Side-chain replacements in a nanobody against glyoxal reductase

The target is glyoxal reductase from Pseudomonadota, and the sequence used here may represent one domain of the enzyme. Its site consists of helices with exposed hydrophobic side chains, bordered by loops that offer backbone groups for hydrogen bonding.

Target sequence: MARHIGVSNFPVALVREAEGLSRAPLVTDQVEYHPYLSQAPLLEALRERGMALTAYCPLGQGGVLNDGTIAAIARDHDRTPAQVILRWHYQQPGVVAIPRSRRAEHVRANFDILGFSLSDEEMRRISGLARADGRVVNPAGLAPEWDNAG

Starting nanobody sequence: QVQLVESGGGLVQPGGSLRLSCAASGFSLDDDNLDIIGWFRQAPGQGLEAVAAIDVIFDDIYYADSVKGRFTISRDNSKNTLYLQMNSLRAEDTAVYYCAAAILDYSSGYRYRDYWGQGTLVTVSS

In silico complex, binder last:
Amino acid sequence: MARHIGVSNFPVALVREAEGLSRAPLVTDQVEYHPYLSQAPLLEALRERGMALTAYCPLGQGGVLNDGTIAAIARDHDRTPAQVILRWHYQQPGVVAIPRSRRAEHVRANFDILGFSLSDEEMRRISGLARADGRVVNPAGLAPEWDNAG
Amino acid sequence: QVQLVESGGGLVQPGGSLRLSCAASGFSLDDDNLDIIGWFRQAPGQGLEAVAAIDVIFDDIYYADSVKGRFTISRDNSKNTLYLQMNSLRAEDTAVYYCAAAILDYSSGYRYRDYWGQGTLVTVSS
């Protein structure tokens, strides 16, 4: 589809405002999203509008990759923590993870996660890791007023 | 209805060759919604191992280290078929080989759908 528009770092209020101003359909909002940063309000708003969340920093920082819950799930599946986090993104309706550099490594990661599934309970455990100080990218003077997680 | 059907498996001696085919129907291998397609294998009692894959959007290819230089993944869009050419086969290549694809479904809120063939058995034995 040749005439689709994406936005970046739009919380719910800005998505609603932009939708009213755009002549072309909005298809995606690119935001930070990983297990330590909930986007539940935004995901609901995007779902209502037929839009996707495009996740950047999908693996977060070292804290997320070293999380004990994620490590335990990774051991249960004989996978790495990174693969568990990517699978968690993959299983969510309306979520698309952004590939990183080093394209061959991204092909492996994207394909390998088809080889296992997270249960609903595992998905809830990972989603429950969100915390108030989980946001990694928040540049002073440029950041909008973010959504409340709950 | 999306369907993937593997063929070409069989019994082969070490050092031999086989070519696996995965016939796709219900979507085209050059479809903009096809994200990735490739081959997994599963030896008895083992988990699934990614063997080779094509990222359809960027036309990038992955091979597992254990098969690099011996296996070649390819596709023929006019026949809507994915191939795995397997040369210099070893006993440890014995497995059921599965074709798998991820297709992005825009109609249900940008949800990935994964599709799997039923598998074809490759046995490498002297």

All structures and binding effects described here are computed, and none is measured. Numbering is sequential along each chain and follows no antibody scheme. Residues belong to the nanobody unless labelled as the target's.

In the starting model, Ile36, Phe40, Ala50, Ala53 and Ala100 gather around target Phe111. Of the three binding loops, CDR1 and CDR2 meet target Val107, while CDR3 reaches target Tyr90, Pro93 and Gly94. Each step is compared with the parent sequence, the best design up to that point.

The first step puts leucine in place of Ile36 in CDR1 and is predicted to weaken binding. Isoleucine rests against target Val107, Asn110 and Phe111, whereas the variant has no reliable bound arrangement. The two side chains are isomers, so shape probably matters here as well as hydrophobicity.

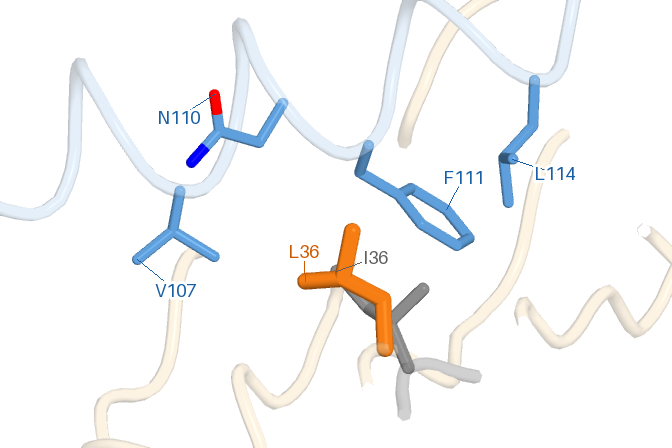
Leucine (orange) in place of Ile36 (gray), with target Val107, Asn110, Phe111 and Leu114 in blue. Throughout, dashed lines are the polar contacts of just the one model drawn; the discussion ignores those that don't recur across predictions.

Valine in place of Asp55 in CDR2 lowers predicted affinity. Aspartate lies against target Val107, and the valine variant cannot be placed with confidence. A hydrophobic neighbour is evidently not sufficient reason to remove a polar group.

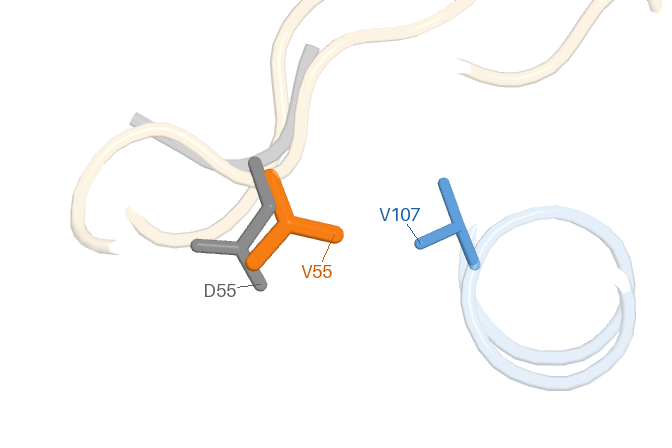
Valine in place of Asp55, beside target Val107.

With lysine in place of Tyr62, predicted affinity is lower. This CDR2 tyrosine covers target Val107 and Arg108, and without it the binding geometry is uncertain. A flexible, positive side chain is probably a poor substitute for a ring lying beside arginine.

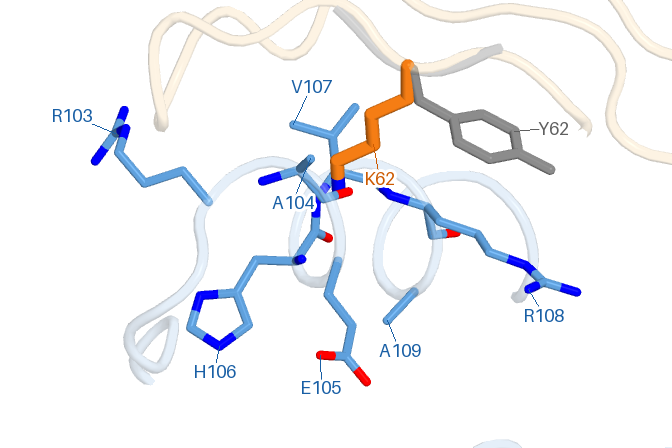
Lysine in place of Tyr62, overlaid on the parent's pose, with target residues including Val107 and Arg108.

Tryptophan in place of Ala53 in CDR2 is predicted to weaken binding. The alanine methyl group already meets target Phe111, so a large indole may not fit. The variant gives no dependable model of the complex.

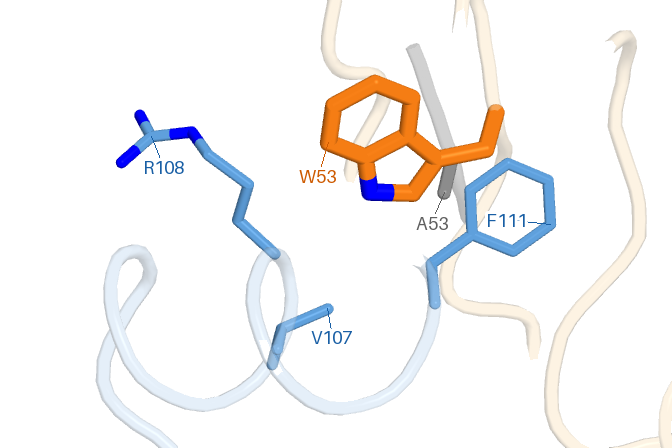
Tryptophan in place of Ala53, with target Val107, Arg108 and Phe111.

Tyrosine in place of Phe58 in CDR2 is predicted to strengthen binding. Neither ring holds a consistent contact with the target at this stage, so the contacts do not explain the benefit of the hydroxyl. The variant becomes the parent sequence.

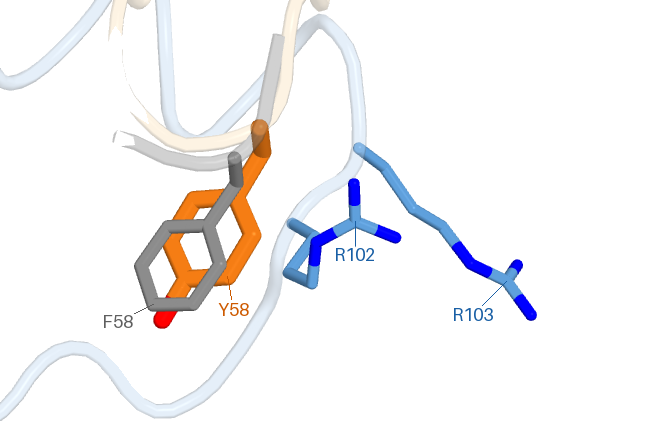
Tyrosine in place of Phe58, with target Arg102 and Arg103.

The next step combines phenylalanine in place of Gly38 with isoleucine in place of Tyr106, and predicted affinity is much lower. In the parent, Gly38 of CDR1 grazes target Phe111, and Tyr106 of CDR3 touches target Met1. The variant has no trustworthy pose, and this step alone cannot divide the loss between the replacements.

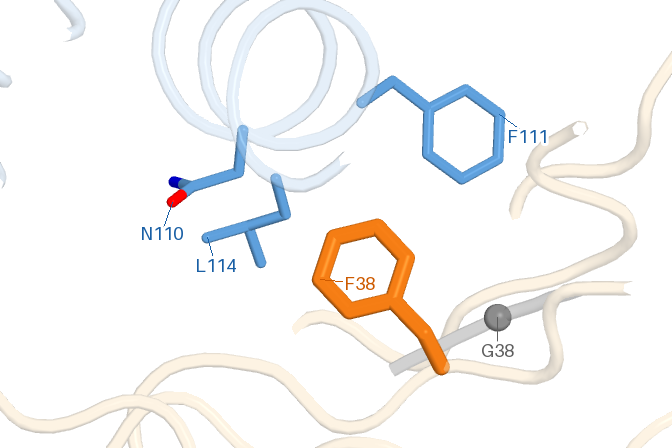
Phenylalanine in place of Gly38, with target Asn110, Phe111 and Leu114.

Proline in place of Gly38 is predicted to weaken binding greatly. The light touch on target Phe111 gives way to an uncertain complex. Proline adds bulk and restricts the backbone, and either could disturb the surrounding hydrophobic cluster.

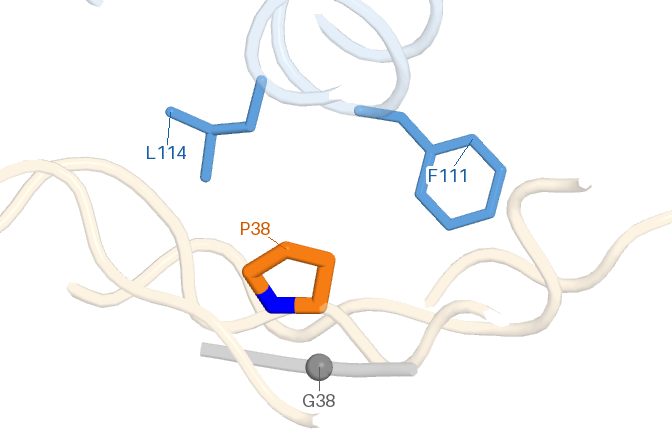
Proline in place of Gly38, with target Phe111 and Leu114.

Phenylalanine in place of Tyr110 in CDR3 leaves predicted affinity about the same. The ring still meets target Met51 and Ala52 and adds target Val27, although the backbone hydrogen bond to target Gly94 disappears. The hydroxyl seems dispensable, but with no gain the parent keeps tyrosine.

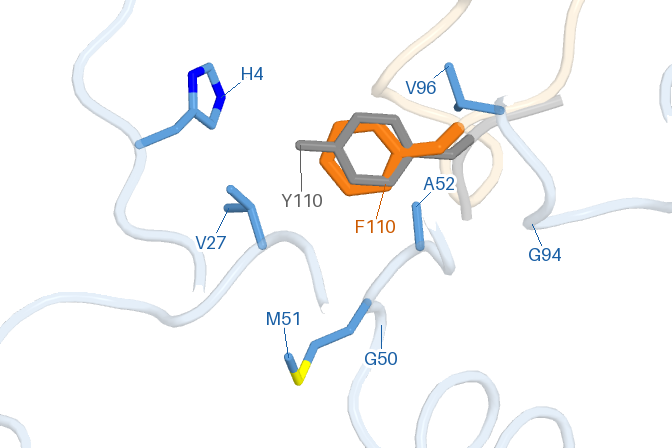
Phenylalanine in place of Tyr110, with target residues including Val27, Met51, Ala52 and Gly94.

Proline in place of Asp60, together with serine in place of Gly109, makes little difference to predicted binding. Both original residues only skim the target. Pro60 in CDR2 now lies against target Arg102 and Val107, and Ser109 in CDR3 forms a backbone hydrogen bond with target Gly94. Target Arg100 gains contacts with Ile57 and Asp35, including a salt bridge to the latter, while Asp55 leaves target Val107. Added contacts need not improve a design, and neither replacement is kept.

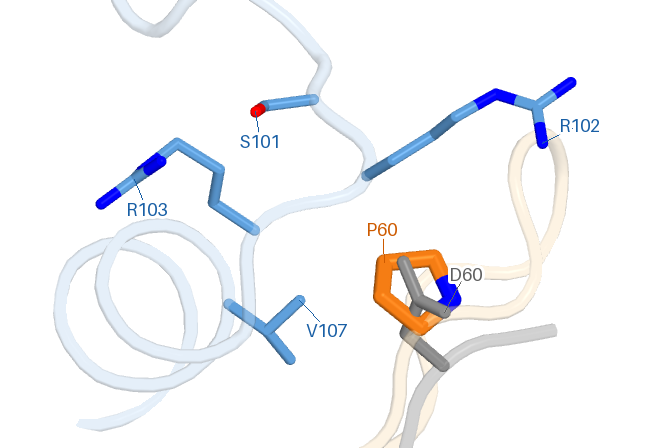
Proline in place of Asp60, with target Ser101, Arg102, Arg103 and Val107.

Predicted affinity is essentially unchanged with asparagine in place of Tyr58. Asparagine touches target Arg102 where tyrosine has no regular partner, but Ala102 loses target Tyr90 and Trp116 loses target Gly115. These effects may cancel, and Tyr58 stays.

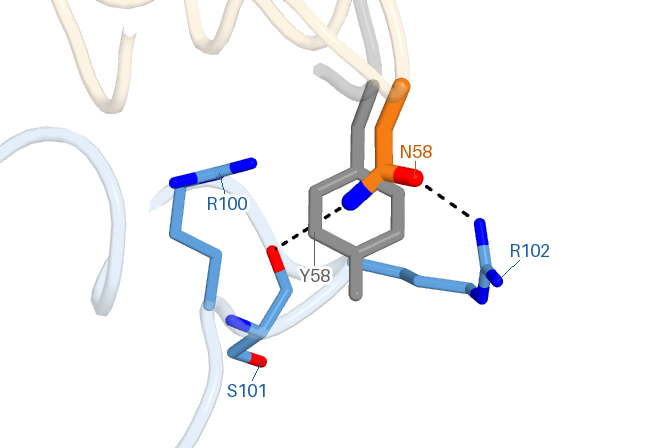
Asparagine in place of Tyr58, with target Arg100, Ser101 and Arg102.

Alanine in place of Tyr110 has no clear effect on predicted affinity. Contact with target Met51 is lost, as is that between Trp116 and target Gly115, but alanine retains target Ala52 and the backbone bond to target Gly94. The ring itself appears to contribute little. The parent sequence stands.

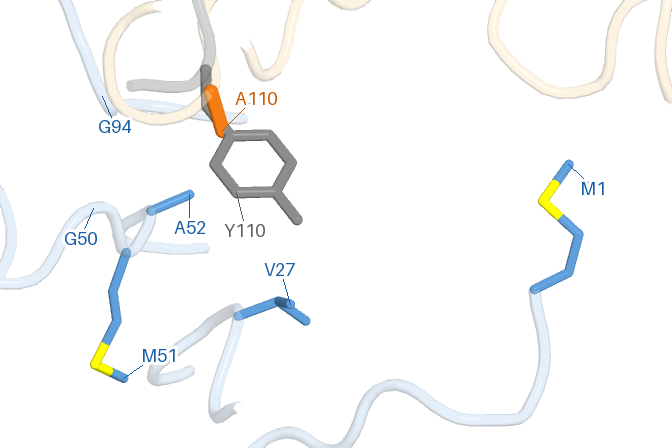
Alanine in place of Tyr110, with target residues including Met51, Ala52 and Gly94.

Valine in place of Arg113 in CDR3 is predicted to weaken binding. Arginine only brushes target Tyr90, yet the variant cannot be positioned reliably. So slight a contact does not explain the loss, which might instead involve the shape of the loop.

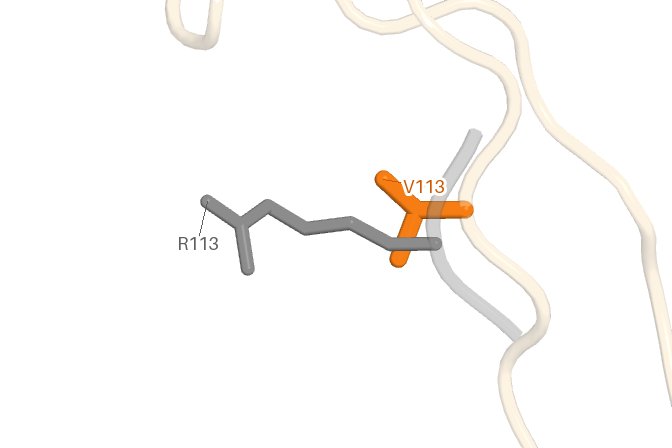
Valine in place of Arg113, with no target residue near enough to be drawn.

With proline in place of Asp35 and threonine in place of Asp60, predicted affinity is higher. Asp35 in CDR1 has no stable partner, whereas Pro35 rests on target Ile98. Asp60 scarcely reaches target Val107, whereas Thr60 lies against target Arg102, Arg103 and Val107 and hydrogen bonds to the backbone of target Ser101.

Nearby, Asp55 leaves target Val107, also bonds to the target Ser101 backbone, and joins Ile57 against target Arg100. Ile36 loses target Asn110, and Leu48 loses target Gly115. A closer fit along the target's arginine-rich loop plausibly accounts for the gain, although neither replacement can be credited alone. Both enter the parent sequence.

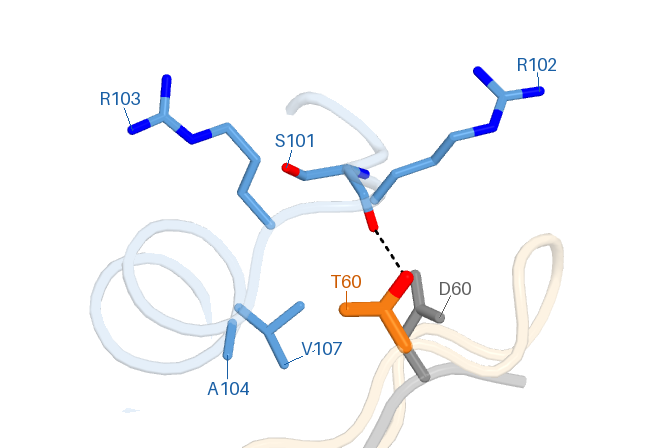
Threonine in place of Asp60, with target Ser101, Arg102, Arg103, Ala104 and Val107.

Alanine in place of Gly38 lowers predicted affinity sharply. The new methyl group presses on target Phe111, which glycine hardly reaches, and Ile36 regains target Asn110. However, Ala100 loses target Phe111, Tyr62 loses target Val107, and Asp114 loses its backbone hydrogen bond to target Tyr90. Together with the phenylalanine and proline variants, this suggests that even a small side chain here unsettles the interface.

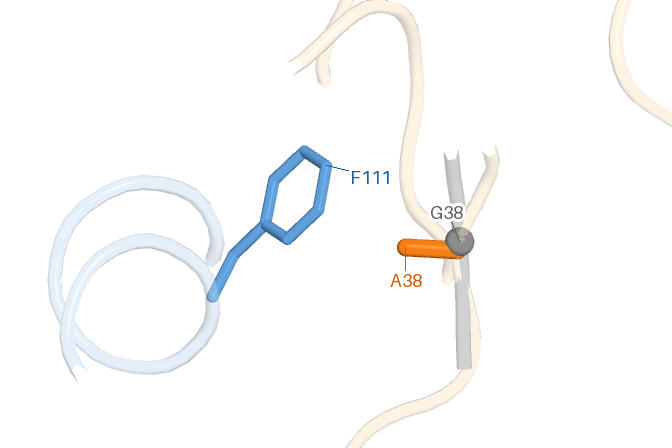
Alanine in place of Gly38, beside target Phe111.

Isoleucine in place of Tyr106, this time alone, is predicted to strengthen binding and is carried forward. Neither side chain has a lasting target contact in this background, so the effect is probably indirect, through CDR3. Tyr110 gains packing against target Gly94 and Val96, while Asp114 exchanges its backbone bond to target Tyr90 for a salt bridge with target Arg87. The earlier paired loss now seems attributable to Phe38, although the parent has since changed.

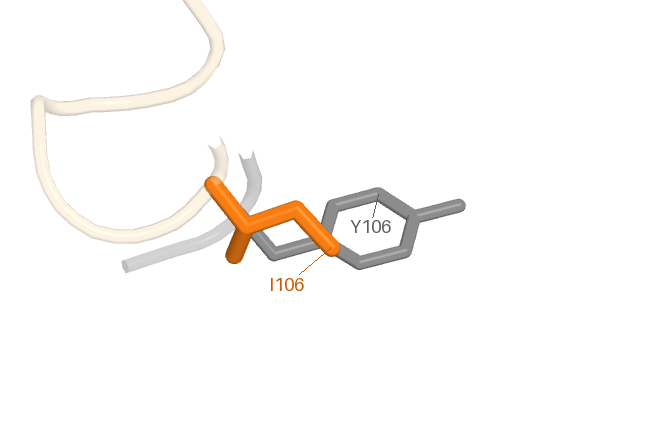
Isoleucine in place of Tyr106, with no target residue close enough to appear.

Predicted affinity is lower with tyrosine in place of Leu34 in CDR1. The leucine backbone hydrogen bonds to target Arg100, but tyrosine finds no consistent partner. Although Ile36 gains target Asn110, Tyr110 loses its new packing and Tyr112 loses a bond to the backbone of target Ala97. The larger ring may shift both CDR1 and CDR3.

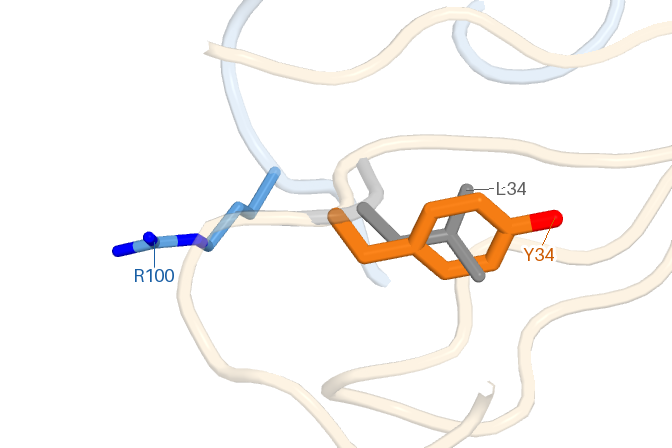
Tyrosine in place of Leu34, with target Arg100.

Phenylalanine in place of Arg111 in CDR3 is predicted to weaken binding. Both side chains lie on target Pro93, and the only loss is between Tyr110 and target Val96. The contacts offer at most a partial explanation.

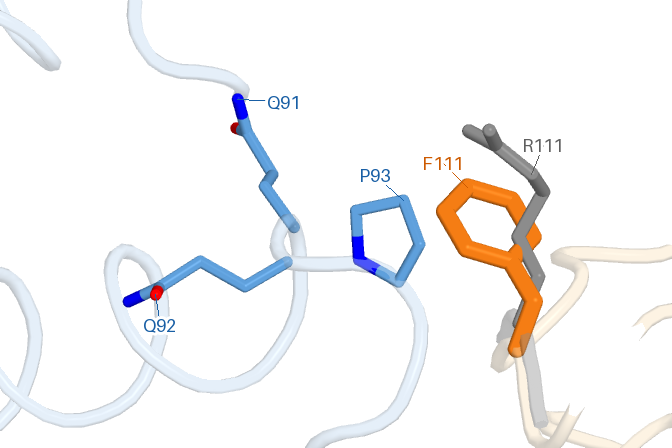
Phenylalanine in place of Arg111, with target Gln91, Gln92 and Pro93.

Tyrosine in place of Thr60 gives lower predicted affinity. The hydrogen bond to target Ser101 and the packing on target Arg102 vanish, leaving only glancing contact with target Arg103 and Val107. Pro35, Asp55 and Tyr112 also lose their packing on target Ile98, Arg100 and Val96, respectively. Tyrosine probably carries its hydroxyl too far out to stand in for threonine.

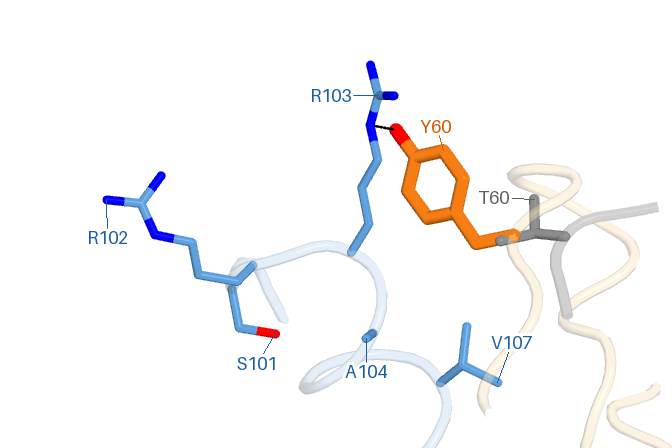
Tyrosine in place of Thr60, with target Ser101, Arg102, Arg103, Ala104 and Val107.

The best design overall carries Pro35, Tyr58, Thr60 and Ile106. Its predicted affinity is much higher than that of the start, and its interface is modelled with moderate confidence.

Final nanobody sequence: QVQLVESGGGLVQPGGSLRLSCAASGFSLDDDNLPIIGWFRQAPGQGLEAVAAIDVIYDTIYYADSVKGRFTISRDNSKNTLYLQMNSLRAEDTAVYYCAAAILDISSGYRYRDYWGQGTLVTVSS

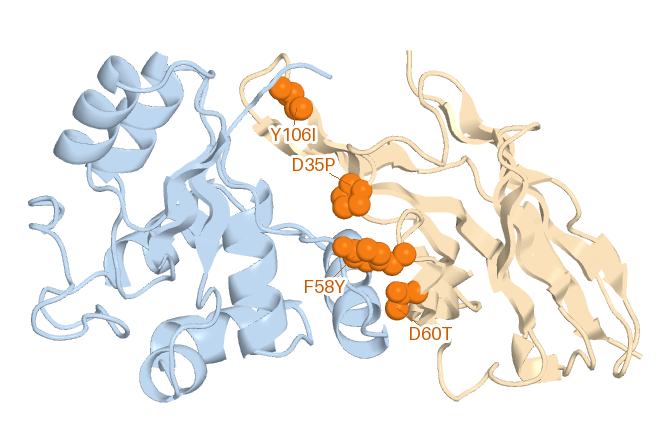
The final complex, with the target pale blue, the nanobody pale orange and the side chains that differ from the start as orange spheres.

Against this target, the predictions favor a closely fitted hydrophobic surface around target Val107, Phe111 and Leu114. Ile36, Phe40, Tyr62 and Trp116 supply the larger side chains, while Ala50, Ala53, Ala100 and especially Gly38 appear to leave the necessary room. Along the target loop from Ile98 to Arg103, they favor Pro35 paired with Thr60, with the short polar side chains of Asp55 and Thr60 bonding to the target backbone. Leu34 contributes a backbone bond there, and Tyr58 lies along this loop in the final model, although asparagine does about as well in an earlier parent.

In CDR3, Tyr112 supplies a ring and hydrogen bonds to the target backbone, and Asp114 supplies a negative charge opposite target Arg87. Isoleucine is preferred to tyrosine at position 106, while position 110 tolerates either a ring or a methyl group. The predictions argue most strongly against any side chain at position 38. They also disfavor large rings at positions 34, 53 and 60, leucine at 36, valine at 55, lysine at 62, and the hydrophobic replacements tried for Arg111 and Arg113.